# Nanobody design against a Paenibacillus anti-anti-sigma factor

Target, an anti-anti-sigma factor from Paenibacillus: MHLQVETVFEESEYTIMLKGLVDYSTIDQFSFHPPEQTSQITLDLSEVEFIDSTGIGTILSVIHYAGERQIGVEFEGLNDATQELFETLGVFKIMEALLRERC

Starting nanobody binder, numbered sequentially along its chain: EVQLVESGGGLVQPGGSLRLSCAASGGTGDIFYSGWFRQAPGKEREFVAAIVLSSGSTAYADSVKGRFTISADNSKNTAYLQMNSLKPEDTAVYYCAKVSFYSPTDWGQGTLVTVSS

The two are predicted to dock like this:
Amino acid sequence: MHLQVETVFEESEYTIMLKGLVDYSTIDQFSFHPPEQTSQITLDLSEVEFIDSTGIGTILSVIHYAGERQIGVEFEGLNDATQELFETLGVFKIMEALLRERC
Amino acid sequence: EVQLVESGGGLVQPGGSLRLSCAASGGTGDIFYSGWFRQAPGKEREFVAAIVLSSGSTAYADSVKGRFTISADNSKNTAYLQMNSLKPEDTAVYYCAKVSFYSPTDWGQGTLVTVSS
Repeated sequence: MHLQVETVFEESEYTIMLKGLVDYSTIDQFSFHPPEQTSQITLDLSEVEFIDSTGIGTILSVIHYAGERQIGVEFEGLNDATQELFETLGVFKIMEALLRERC
Repeated sequence: EVQLVESGGGLVQPGGSLRLSCAASGGTGDIFYSGWFRQAPGKEREFVAAIVLSSGSTAYADSVKGRFTISADNSKNTAYLQMNSLKPEDTAVYYCAKVSFYSPTDWGQGTLVTVSS
């Protein structure tokens, strides 16, 4: 049961690719360090096998980081189950609150 | 260790009001978000309300909008959920959550709210 975090930076876009489990057992494996010139963070969830409410805290921390620095945030690879979890836990509403007042 | 203490739950009649509190103590990090979630029997935990501590921005689930109000007192590390016009479908265990930068979500142990005639 592992989380793999891969990062790619190109043309001011910082992509964080999460693979595997994003939950209480793996959350200590998460870290990210965008370059100063980053204007967009993309969270690629296409290879996430499982995410729970603890893992959502990780997603929110990325969104908060971006909101403080006026960096854009996008999601890639949201499957139906993950999108339903985001809606149930209010991720999109929290993201709106964190990013709207910074822009 | 962060400890979150929920209080204010109980039994109330439909149309009534309750105010929940979530006090954080112990070695908390820099908390940027406080929220309330609830879980009814046989259902998954669902979002209720959140407040971004630095800006005061709030978000609510559609099912509670206009009835519930979240607030925070950063000097006390405490978030509040004012629940008005309560309905039987609001019956659940209410959990508070606090999110710090680079940390897992901290959850309370829950406080039961029962809305029944």

All structures and binding outcomes described here were computed, and none was measured in an experiment.

## 1. Position 57

The first mutant changed S to K at position 57, in the binder's CDR2, and was predicted to bind about as tightly as the starting design, which remained the baseline. Serine had rested against target A97, and lysine did the same. The longer, positively charged side chain found no new partner.

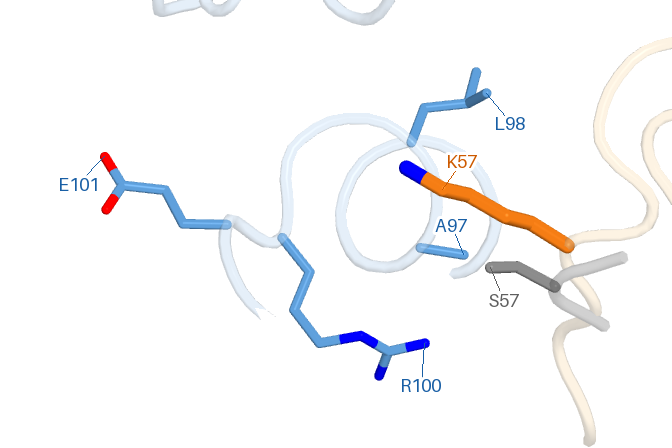
S to K at binder position 57 near target A97, L98, R100 and E101, with the old side chain in gray, the new one in orange and target residues in blue. Throughout, dashed lines are the polar contacts of just the one model drawn; the text follows the consensus of the predictions, so the two can differ.

## 2. Position 57

With S to N at position 57, the binder was predicted to bind far more tightly, and this mutant became the baseline. Where serine had only touched target A97, asparagine lay against both A97 and R100 and hydrogen bonded to their backbones. The backbone of binder T58 also gained a hydrogen bond to target R100, and binder T105 met target T54. The short amide probably had the right reach and geometry to engage the backbone where the target helix gives way to a loop.

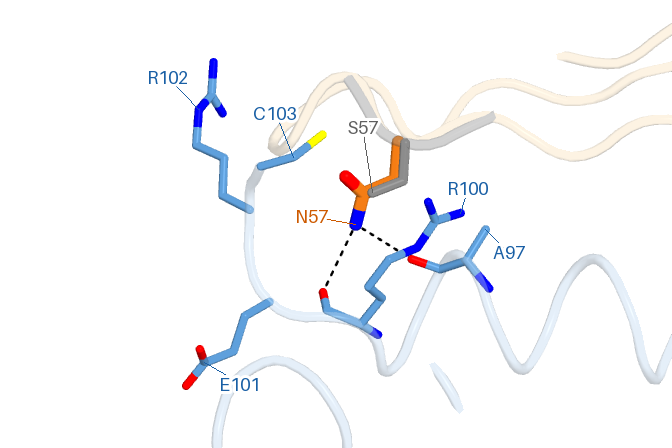
S to N at binder position 57, with target A97, R100, E101, R102 and C103.

## 3. Positions 102 and 105

This mutant combined two CDR3 changes, Y to G at position 102 and T to Q at position 105. It was predicted to bind more tightly, and both changes were carried forward.

Glycine gave up the tyrosine's contacts with target F30 and F32 but kept a backbone hydrogen bond to target S61. Glutamine retained the threonine's hydrogen bond to the backbone of target S53, along with its side-chain contact and backbone pairing with target T54, while losing other hydrogen bonds to the T54 and G57 backbones. These losses did not explain the gain, and neither change could be credited alone.

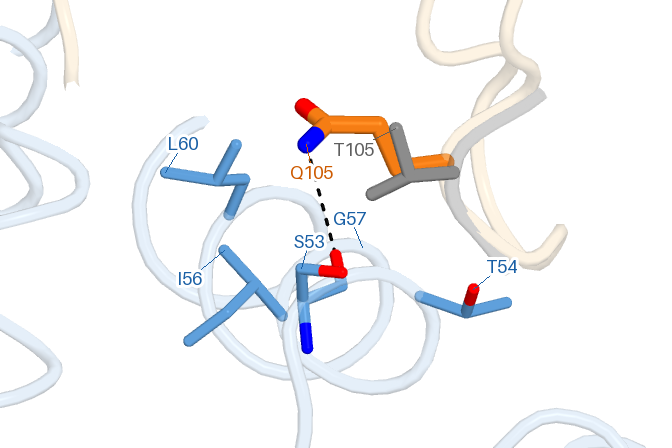
T to Q at binder position 105, with target S53, T54, I56, G57 and L60.

## 4. Position 54

Changing S to G at position 54, in CDR2, left predicted binding essentially unchanged, and the baseline was kept. The serine had hydrogen bonded to target R102, and glycine reached the same residue through its backbone. The hydroxyl therefore appeared dispensable.

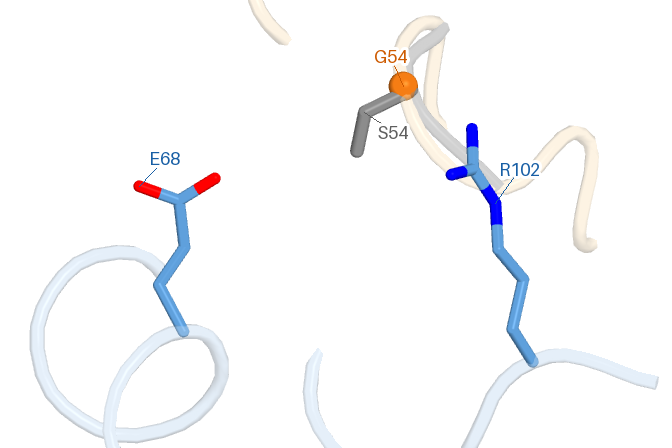
S to G at binder position 54, with target E68 and R102.

## 5. Position 57

The mutant with N to A at position 57 was predicted to bind far more weakly and was discarded. It could not be placed on the target with confidence, so its contacts were uncertain. A methyl side chain cannot form the hydrogen bonds that asparagine made to the backbones of target A97 and R100. Together with the serine and lysine results, this suggested that the amide was an important anchor for CDR2.

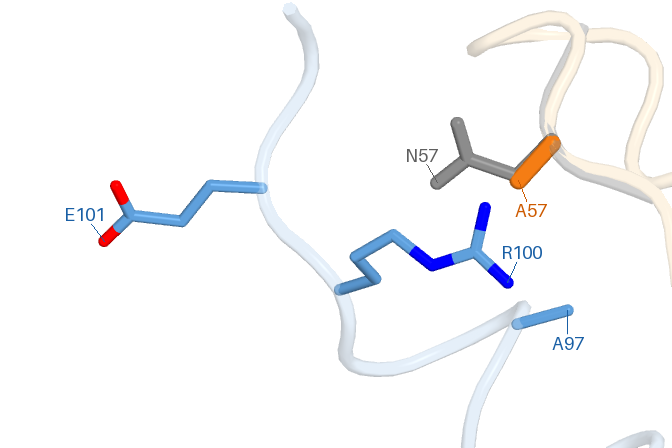
N to A at binder position 57, with the mutant overlaid on the baseline's pose beside target A97, R100 and E101.

## 6. Position 59

Replacing A with D at position 59, in CDR2, gave a binder predicted to bind far more weakly, so alanine stayed. Both residues touched target K93, but aspartate formed no salt bridge with it and brought a negative charge close to target E96. Elsewhere, binder K65 sat near the like-charged target K93, binder F101 lost target Y65, and binder Q105 lost its hydrogen bond to the target S53 backbone. Charge repulsion was a likely cause of the decline.

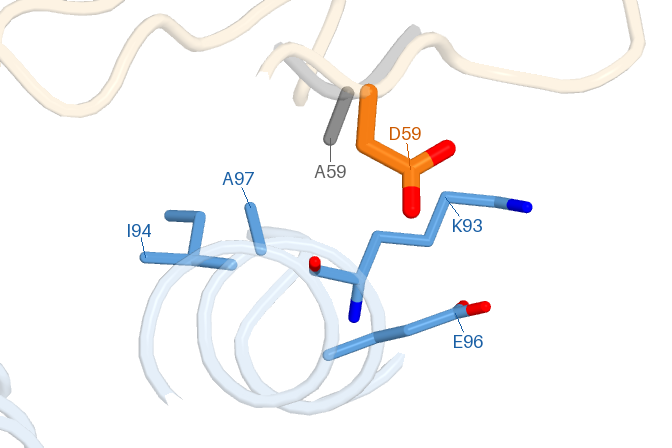
A to D at binder position 59, with target K93, I94, E96 and A97.

## 7. Position 33

A change of Y to M at position 33, in CDR1, produced a mutant that was predicted to bind more tightly and became the baseline. Tyrosine had contacted target L60 and I94, whereas methionine contacted only I94. Hydrogen bonds from binder G102 to target S61 and from binder Q105 to the backbones of target S53 and T54 also disappeared. The contacts did not account for the improvement, although a flexible, nonpolar side chain may have fitted this hydrophobic patch more easily than a rigid ring with a hydroxyl.

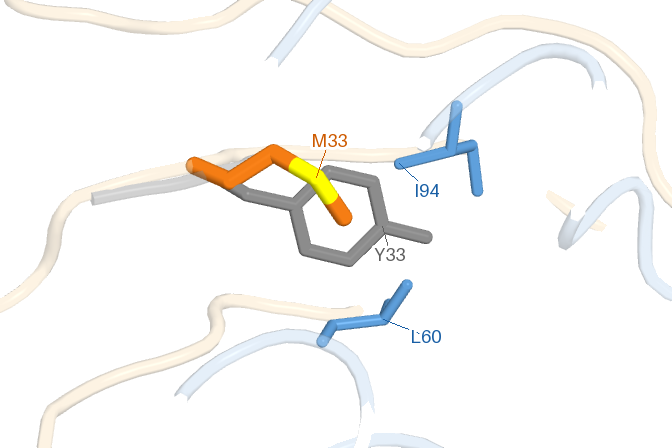
Y to M at binder position 33, with target L60 and I94.

## 8. Position 101

Predicted binding was about the same after F to N at position 101, in CDR3, and the change was not adopted. Phenylalanine had leaned on target H64, and asparagine hydrogen bonded to it instead. Histidine can partner either an aromatic ring or a polar group, so one interaction plausibly made up for the other.

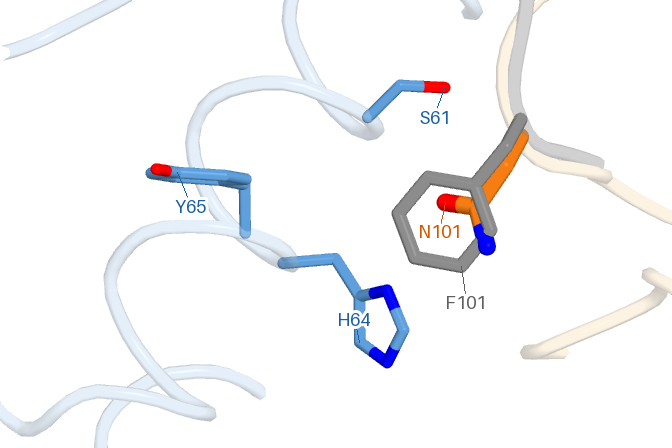
F to N at binder position 101, with target S61, H64 and Y65.

## 9. Position 32

The mutant carrying F to I at position 32, in CDR1, was predicted to bind about as tightly as the baseline, which was retained. The ring had spanned target L60, S61, H64 and L98, while the smaller isoleucine reached only S61 and H64. Binder M33 picked up the contact with target L98, which may have offset the loss.

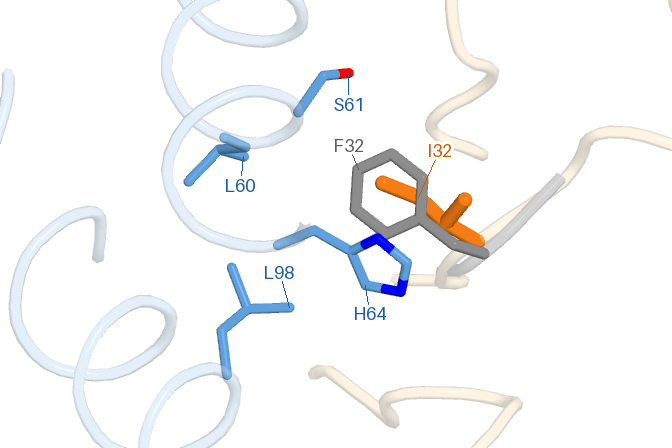
F to I at binder position 32, with target L60, S61, H64 and L98.

## 10. Position 32

With F to T at position 32, the binder was predicted to bind far more weakly, and phenylalanine was kept. Threonine lost the ring's close fit with target L60, S61, H64 and L98 and only grazed H64 and E68. Binder M33 again reached target L98 and binder F101 met target E68, but binder V99 lost target G57. Being smaller and more polar than isoleucine, threonine probably left too much of this partly hydrophobic surface uncovered.

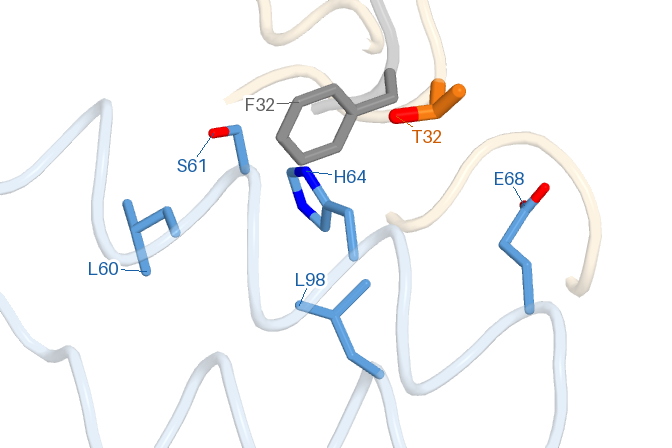
F to T at binder position 32, with target L60, S61, H64, E68 and L98.

## 11. Position 54

Changing S to D at position 54 made no appreciable difference to predicted binding, and the baseline stood. In this baseline, the serine made only glancing contact with target H64, E68 and R102. Aspartate placed a negative charge near E68 without an evident penalty, perhaps because it lay at the edge of the interface, where water can screen charges.

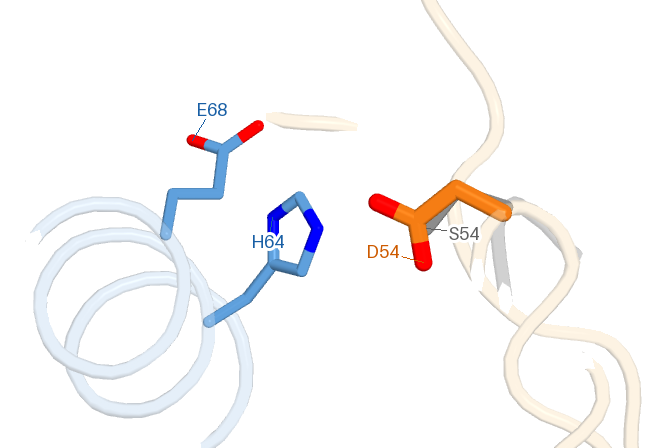
S to D at binder position 54, with target H64 and E68.

## 12. Position 52

The mutant with V to L at position 52, in CDR2, was predicted to bind more weakly and was set aside. Valine had fitted against both target A97 and L98, whereas leucine kept only L98. Since both side chains are hydrophobic, the difference was probably one of shape, with the compact valine better matched to this part of the helix.

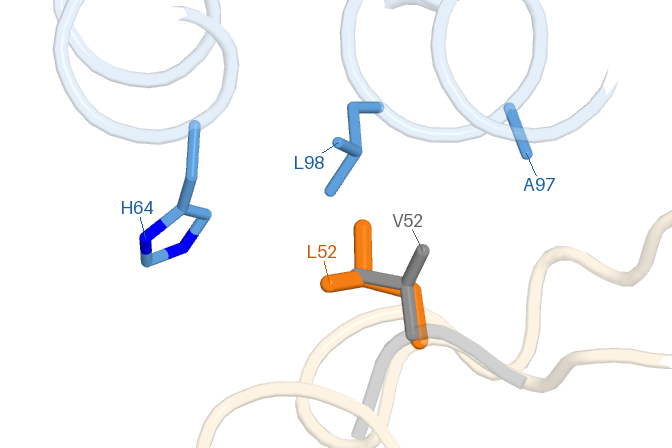
V to L at binder position 52, with target H64, A97 and L98.

## 13. Position 50

After A to W at position 50, at the start of CDR2, the binder was predicted to bind far more weakly, and the change was dropped. Alanine had touched only target I94. Tryptophan added target L60 and G90 and a hydrogen bond to the L89 backbone, but the binder shifted on the target. Binder F32 lost target L98, binder F47 lost I94, and binder V52 lost A97. New contacts formed from binder V52 and A59 to target I94 and from binder V99 to target L60, yet these did not compensate. The bulky ring apparently forced the surrounding residues out of a better fit.

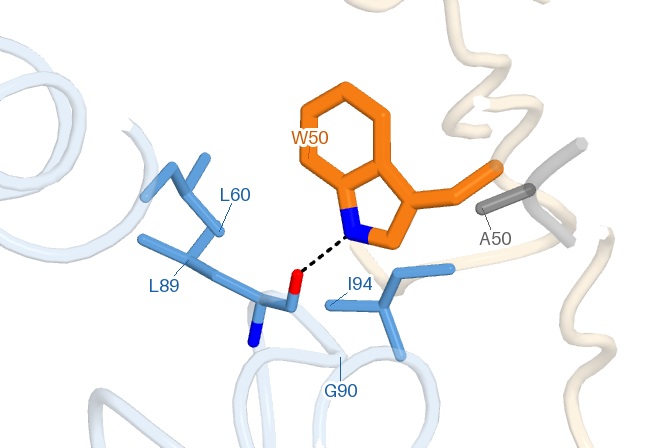
A to W at binder position 50, with target L60, L89, G90 and I94.

## 14. Position 99

Changing V to P at position 99, in CDR3, yielded a mutant predicted to bind more tightly, and it became the baseline. Proline lay against target G57 just as valine had. The new contacts appeared two residues along, where binder F101 reached target F30, T58 and V62. Proline restricts the backbone, so it may have held CDR3 in a shape that presented the ring to this largely hydrophobic patch.

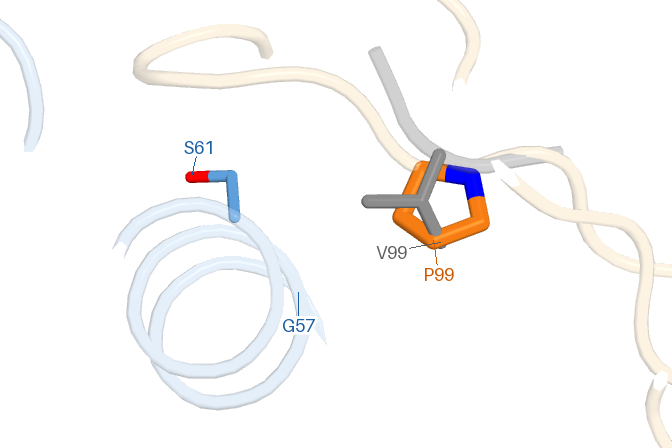
V to P at binder position 99, with target G57 and S61.

## 15. Position 32

The change of F to I at position 32 was repeated with P99 in place, and this time the mutant was predicted to bind far more weakly, so it was not kept. Isoleucine again held target S61 and H64 and lost L60 and L98, but binder M33 did not take over the L98 contact. In addition, binder P99 lost target G57, binder F101 lost target T58, and the backbone of binder G102 lost its hydrogen bond to that threonine. The proline-containing CDR3 seemed to depend on the full ring at position 32, so a change tolerated in one background was costly in another.

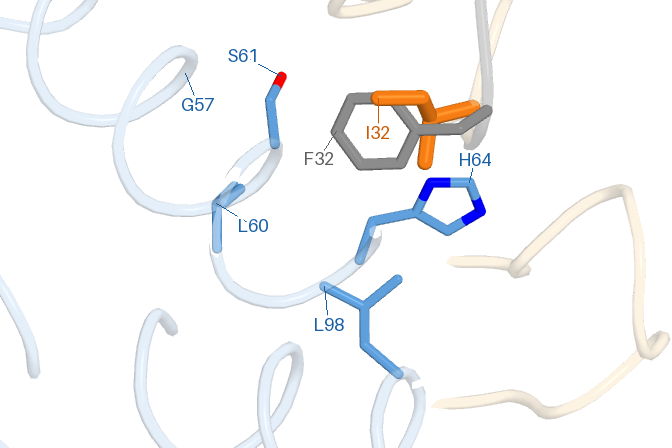
F to I at binder position 32, with target G57, L60, S61, H64 and L98.

## 16. Position 58

With T to S at position 58, in CDR2, predicted binding was effectively unaltered, and threonine was retained. Both residues hydrogen bonded to target R100 through their own backbone, which probably explained why removing a side-chain methyl group mattered so little.

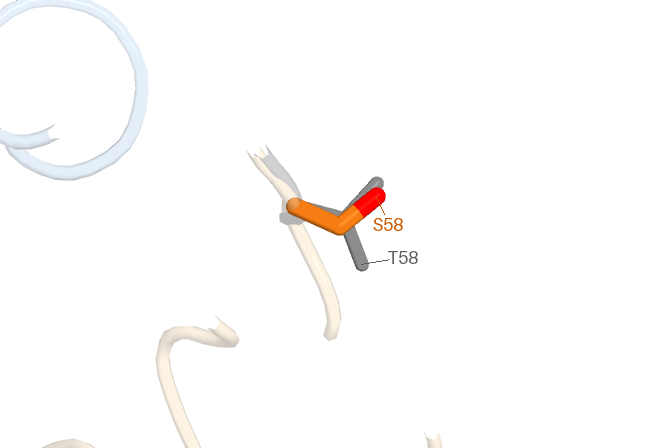
T to S at binder position 58, with no target residue close enough to be drawn.

## Final design and target preferences

The best design was mutant 14, which had a confidently modelled interface and was predicted to bind far more tightly than the starting nanobody. It carried Y to M at position 33, S to N at position 57, V to P at position 99, Y to G at position 102 and T to Q at position 105.

Final sequence: EVQLVESGGGLVQPGGSLRLSCAASGGTGDIFMSGWFRQAPGKEREFVAAIVLSSGNTAYADSVKGRFTISADNSKNTAYLQMNSLKPEDTAVYYCAKPSFGSPQDWGQGTLVTVSS

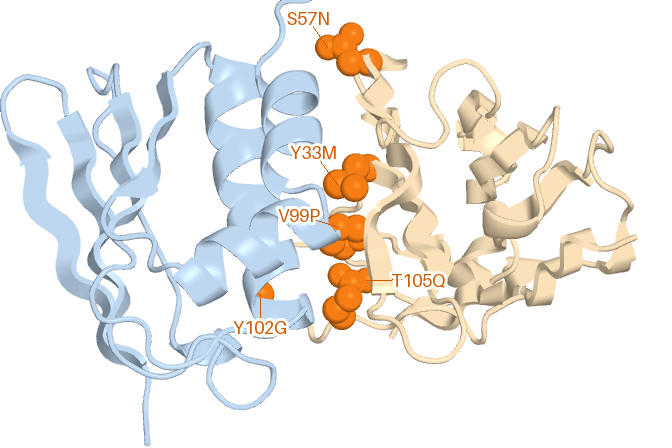
The whole final complex, with the target in pale blue, the binder in pale orange and side chains that differ from the start as orange spheres.

The predictions favored a short amide at binder position 57, bonded to the backbones of target A97 and R100, and a phenylalanine at position 32, spanning target L60, S61, H64 and L98. Against target K93 to L98 they favored modest, nonpolar side chains: binder M33, A50, V52 and A59. In CDR3 they favored P99 over target G57, with F101 lying against target F30, F32, T58, S61 and V62, and G102 and Q105 as a pair.

Framework residues completed the modelled interface but were never varied. Binder F37 and F47 covered target L89, F47 also paired with the T88 backbone, D62 formed a salt bridge with target K93, and W107 met target S53. Binder positions 54 and 58 tolerated the changes tried.

The predictions argued against added bulk at binder positions 50 and 52, a negative charge at position 59 beside target E96, loss of the amide at position 57, and a smaller side chain at position 32, especially once P99 was present.